# Nanobody substitutions against a bacterial NTF2 fold protein

The target was a bacterial NTF2 fold domain-containing protein.

Target sequence: MNLSHREPSLFSKTAWAVVFALLFSSVAIAEHSYTPPQGFVPDERTAISVAEAILTPIYGSNKIRSERPFKAMLKGDVWVVSGSLPRGWGGGVAVIELRKDDGRVLRVSHGK

Starting nanobody: EVQLVESGGGLVQAGGSLRLSCVASGINQNLEGAAWYRQPPGNERDWVATIVGDETPPADSVKGRFTVSRDNAKNTLYLQMNSLEPEDTATYYCWDYDIFIWGQGTLVTVSS

Numbering is sequential along each chain. The target site spanned a helix (N62, R65, S66), the following loop and strand (R68, P69, K71), and a second loop from S84 to W89. The nanobody's CDR2 lay near the helix and first loop, while CDR3 reached the second loop, both flanked by framework contacts. Substitutions always refer to the nanobody.

All structures and outcomes here were computed by a prediction model, and real binding may differ.

## Variant 1

E32→Q + P57→E + A59→I + F100→P made the modelled interaction much weaker than the starting design's. Glutamine removed the charge behind E32's salt bridge to target K71, and proline may have strained CDR3. No reliable pose emerged to distinguish these possibilities.

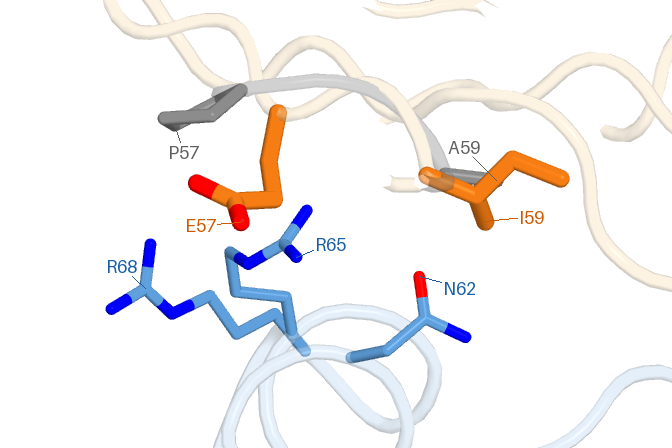
P57→E + A59→I on the earlier pose, with old side chains gray, new ones orange, and target N62, R65 and R68 blue. Only one of the repeated predictions is pictured each time, with dashes for its possible hydrogen bonds; the discussion ignores those that don't recur across predictions.

## Variant 2

With P57→M + P58→L + Y97→N + F100→L, predicted binding fell sharply. Both prolines had made backbone hydrogen bonds to target R65, and Y97 had rested against target P69 and S84. A looser CDR2 or lost aromatic surface could be responsible, but the new placement was uncertain.

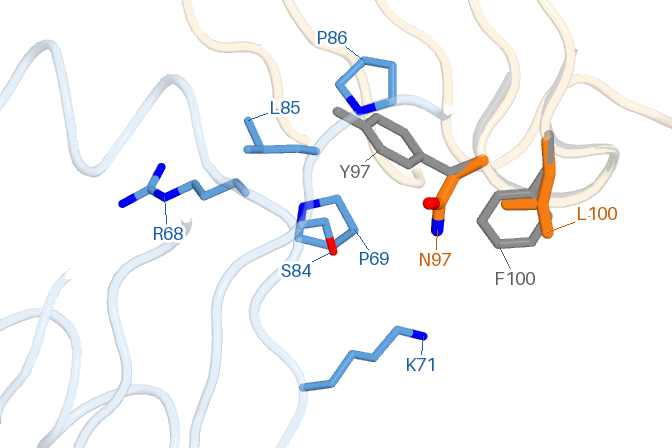
Y97→N + F100→L on the earlier pose, near target P69, S84 and P86.

## Variant 3

E32→Y + P57→L weakened the modelled interaction. Tyrosine could not preserve the salt bridge to target K71, and leucine relaxed a backbone constraint beside target R65. Replacement contacts could not be assigned with confidence.

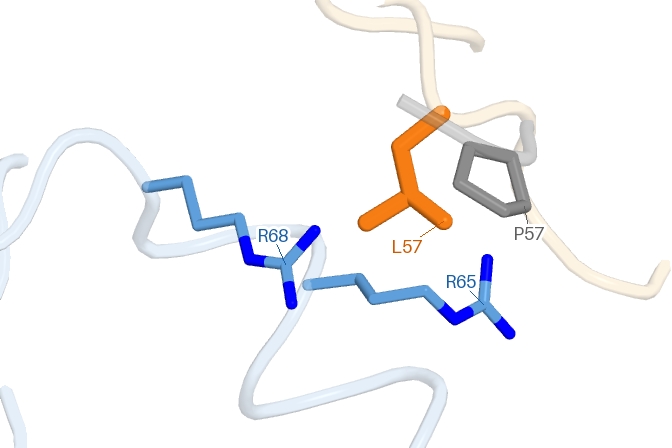
P57→L on the earlier pose, beside target R65 and R68.

## Variant 4

E32→Y + G33→T + E55→D + P58→Y also gave a weaker modelled interaction. Nanobody G33 and E55 had lacked stable contacts, whereas E32 and P58 had engaged target K71 and R65, respectively. Without a dependable pose, the cause remained open.

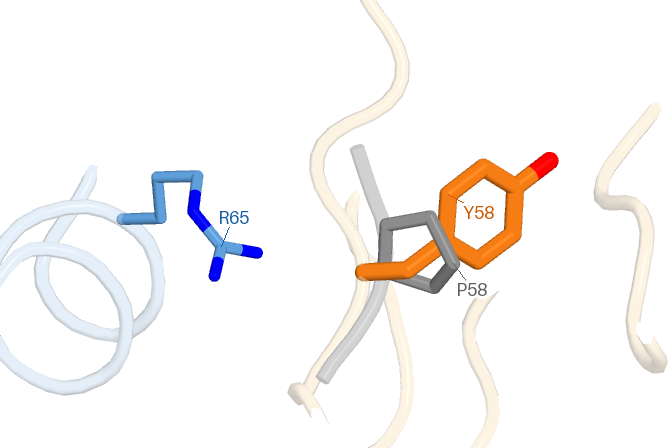
P58→Y on the earlier pose, beside target R65.

## Variant 5

The modelled interaction became far weaker with P57→E + Y97→F. Phenylalanine kept the ring that had met target P69 and S84 but lacked its hydroxyl. Glutamate might have complemented target R65, yet no trustworthy pose supported that pairing. Either substitution could have caused the loss.

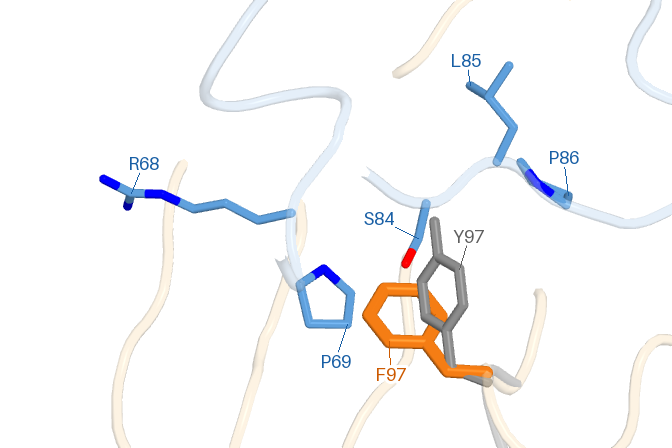
Y97→F on the earlier pose, near target P69, S84 and P86.

## Variant 6

T56→G + P57→Q + P58→T + Y97→P greatly weakened predicted binding. Glycine removed a side chain that had touched target R65 and R68, while proline replaced the ring facing target P69. Losing both CDR2 prolines may also have loosened that loop, though the pose was unresolved.

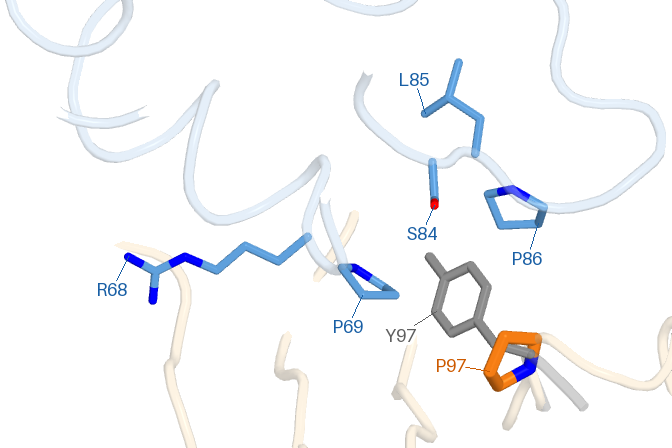
Y97→P on the earlier pose, near target P69 and S84.

## Variant 7

E32→T + G33→T + P57→W + W95→Y strengthened the modelled interaction and became the running best. Nanobody T33 gained contact with target P69, and W57 lay against target R65 and R68, plausibly because a broad aromatic face suits arginine. Nanobody Y95 retained packing with target P86 and hydrogen-bonded to the target R87 backbone.

Together, these gains apparently outweighed losing the salt bridge to target K71 and the packing of nanobody T56.

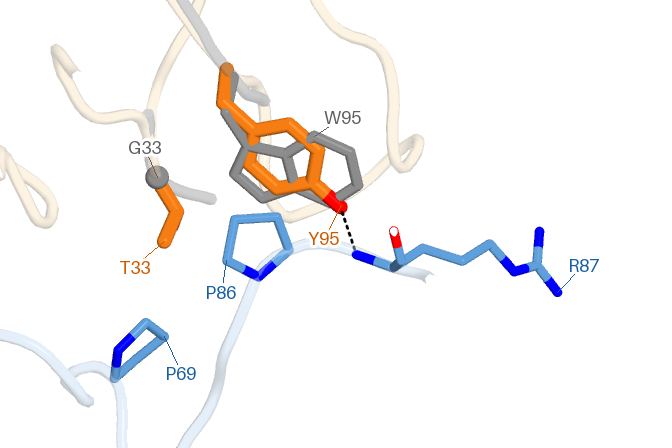
W95→Y + G33→T with target P69, P86 and R87.

## Variant 8

W57→N + P58→Y + Y95→W + Y97→R left the modelled interaction much weaker than in variant 7. Asparagine removed the ring against target R65 and R68, tryptophan replaced a hydrogen-bonding tyrosine, and arginine added positive charge near an already basic site. Any could have mattered, as the complex was not confidently placed.

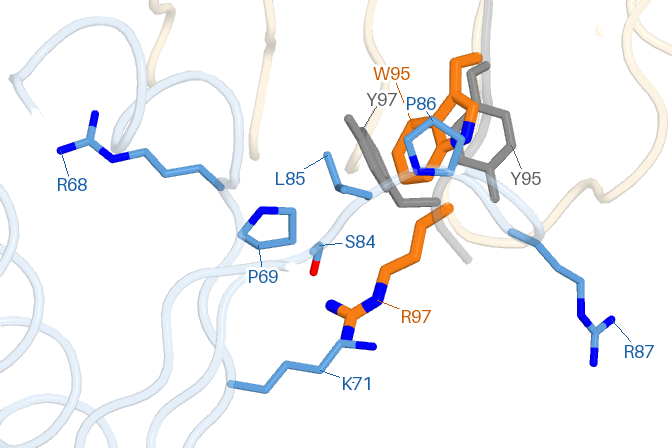
Y97→R + Y95→W on the earlier pose, near target P69, P86 and R87.

## Variant 9

Y97→G + F100→Y caused a large drop in predicted binding. Nanobody Y97 had covered target P69, S84 and P86, while F100 had leaned on target R87. Deleting a whole side chain seemed costlier than adding a hydroxyl, but neither change was isolated and the pose was unreliable.

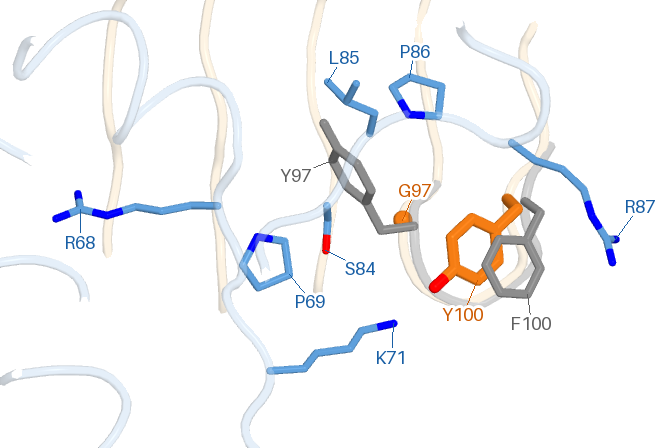
Y97→G + F100→Y on the earlier pose, near target P69, S84, P86 and R87.

## Variant 10

The modelled interaction grew stronger with V52→Y + P58→Y, and both were carried forward. Valine had only grazed target P69, whereas the larger Y52 packed against it, and nanobody Y97 gave up that contact. Position 58 went from marginal contact to a backbone hydrogen bond with target R65, suggesting a better-seated CDR2.

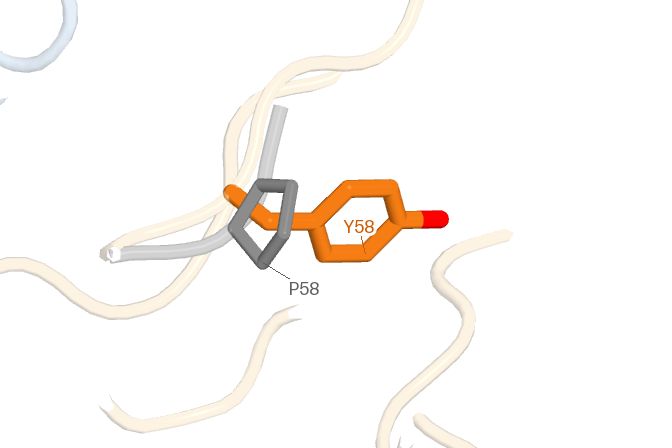
P58→Y, with no target residue near enough to draw.

## Variant 11

T33→A + Y58→H + Y97→R + F100→L weakened the modelled interaction relative to variant 10. Alanine lost contact with target P69. Arginine reached that proline and hydrogen-bonded to the target R68 backbone, but abandoned tyrosine's packing along target S84, L85 and P86. Nanobody positions 58 and 100 kept their contacts, making the other two the likelier causes.

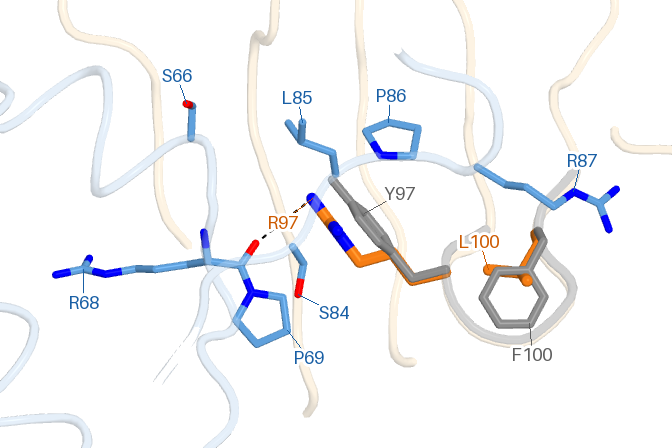
Y97→R + F100→L with target R68, P69 and S84 through R87.

## Variant 12

Y58→M + Y95→H produced a stronger modelled interaction and became the running best. Methionine preserved the backbone bond to target R65, and histidine kept tyrosine's contacts with target P86 and R87. The gains appeared at nanobody F100, which added packing against target P86 and a backbone hydrogen bond to target R87. The smaller histidine may have let CDR3 settle closer.

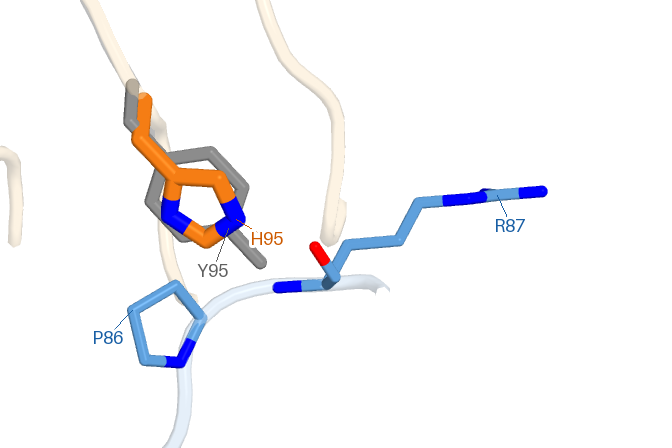
Y95→H with target P86 and R87.

## Variant 13

M58→Q + F100→L left predicted binding essentially unchanged, so variant 12 stayed. Both positions kept their backbone hydrogen bonds, to target R65 and R87 respectively. Phenylalanine's packing disappeared, as did contact between nanobody Y37 and target P86, suggesting that these were dispensable here.

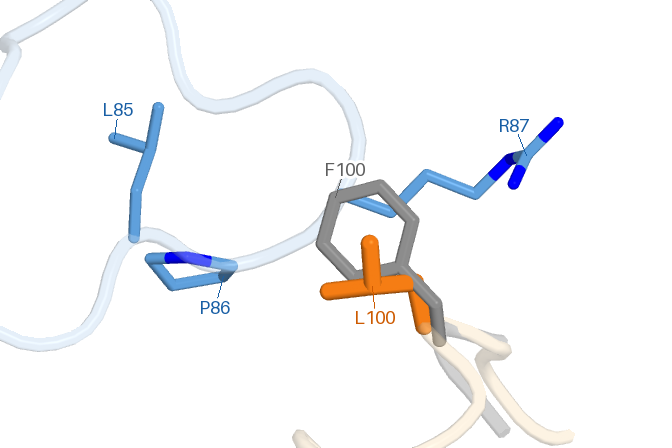
F100→L with target L85, P86 and R87.

## Variant 14

After Y52→R + W57→M + Y97→H + F100→M, the modelled interaction was far weaker. Four aromatic residues contacting both target loops changed together, including Y52, which had also hydrogen-bonded to target K71. Arginine there might repel the lysine, although no credible pose showed this.

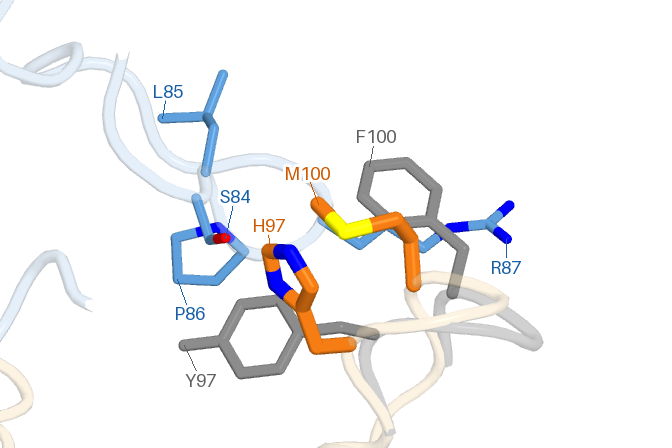
Y97→H + F100→M on the earlier pose, near target S84 through R87.

## Variant 15

Y52→D + Y97→K + F100→L + I101→V reduced predicted binding. Aspartate still touched target P69 but lost the bond to target K71, despite its complementary charge. Lysine exchanged broad packing for hydrogen bonds to target S84 and the target R68 backbone.

Leucine retained only packing with target R87, and position 101 remained peripheral. New contact between nanobody H95 and target R87 apparently could not compensate.

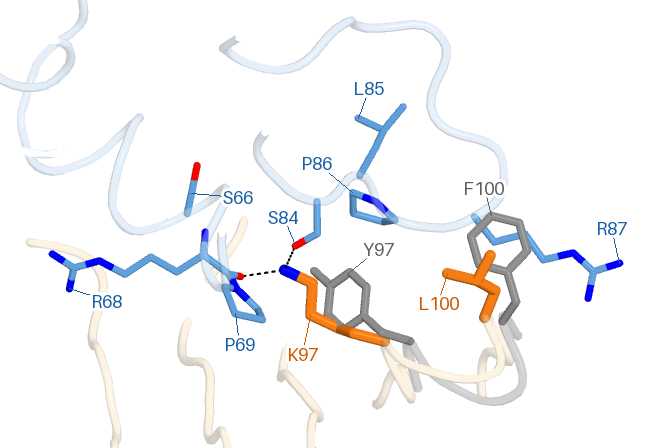
Y97→K + F100→L with target R68, S84, P86 and R87.

## Variant 16

W57→E + A59→S held the modelled interaction about level and was not adopted. Glutamate maintained packing with target R65 and R68 and formed a salt bridge to the latter, which nanobody Y52 now also touched. Serine only brushed the target helix. Charge pairing plausibly made up for the missing ring.

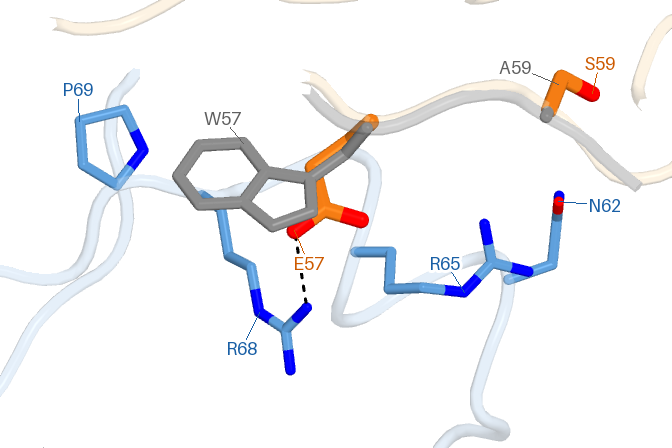
W57→E + A59→S with target N62, R65 and R68.

## Variant 17

T50→S + W57→F + A59→Y + Y97→E yielded a much weaker modelled interaction. Nanobody positions 50 and 59 had made little contact. Phenylalanine offered the target arginines a smaller face, and glutamate removed the ring along target S84 through P86. An uncertain pose prevented a firmer explanation.

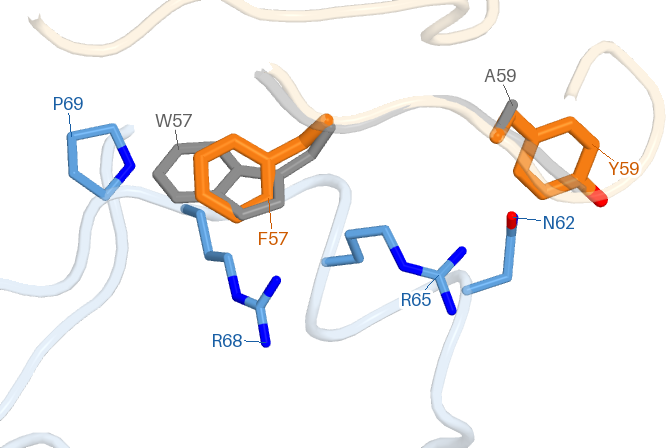
W57→F + A59→Y on the earlier pose, near target N62, R65 and R68.

## What the predictions favored

Variant 12 was best overall, with a confident pose and far stronger predicted binding than the start. It carried E32→T + G33→T + V52→Y + P57→W + P58→M + W95→H.

Final sequence: EVQLVESGGGLVQAGGSLRLSCVASGINQNLTTAAWYRQPPGNERDWVATIYGDETWMADSVKGRFTVSRDNAKNTLYLQMNSLEPEDTATYYCHDYDIFIWGQGTLVTVSS

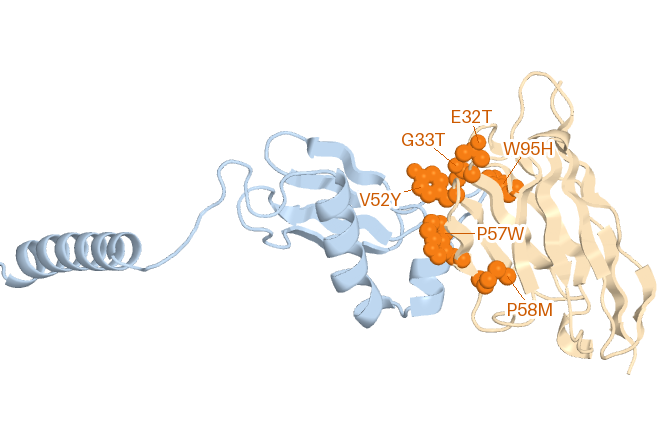
The final complex, with the target pale blue, the nanobody pale orange, and substituted side chains as orange spheres.

Along the target's S84–W89 loop, the predictions favored ring packing and backbone hydrogen bonds, supplied by nanobody H95, Y97 and F100. Leucine was tolerated at position 100 when its backbone bond survived. Framework Y37, R45 and W102 supported this patch, while W47 and D60 held the target helix, though none of these was varied.

Target P69 was best served by nanobody T33 and Y52, with the tyrosine also reaching target K71. Target R65 and R68 accepted tryptophan at nanobody position 57, or glutamate in the final background. Position 58 bonded through its backbone and accommodated several side chains.

The predictions argued against stripping several aromatic contacts at once, and especially against replacing nanobody Y97. Every variant that replaced it had a weaker modelled interaction, although other substitutions always came with it.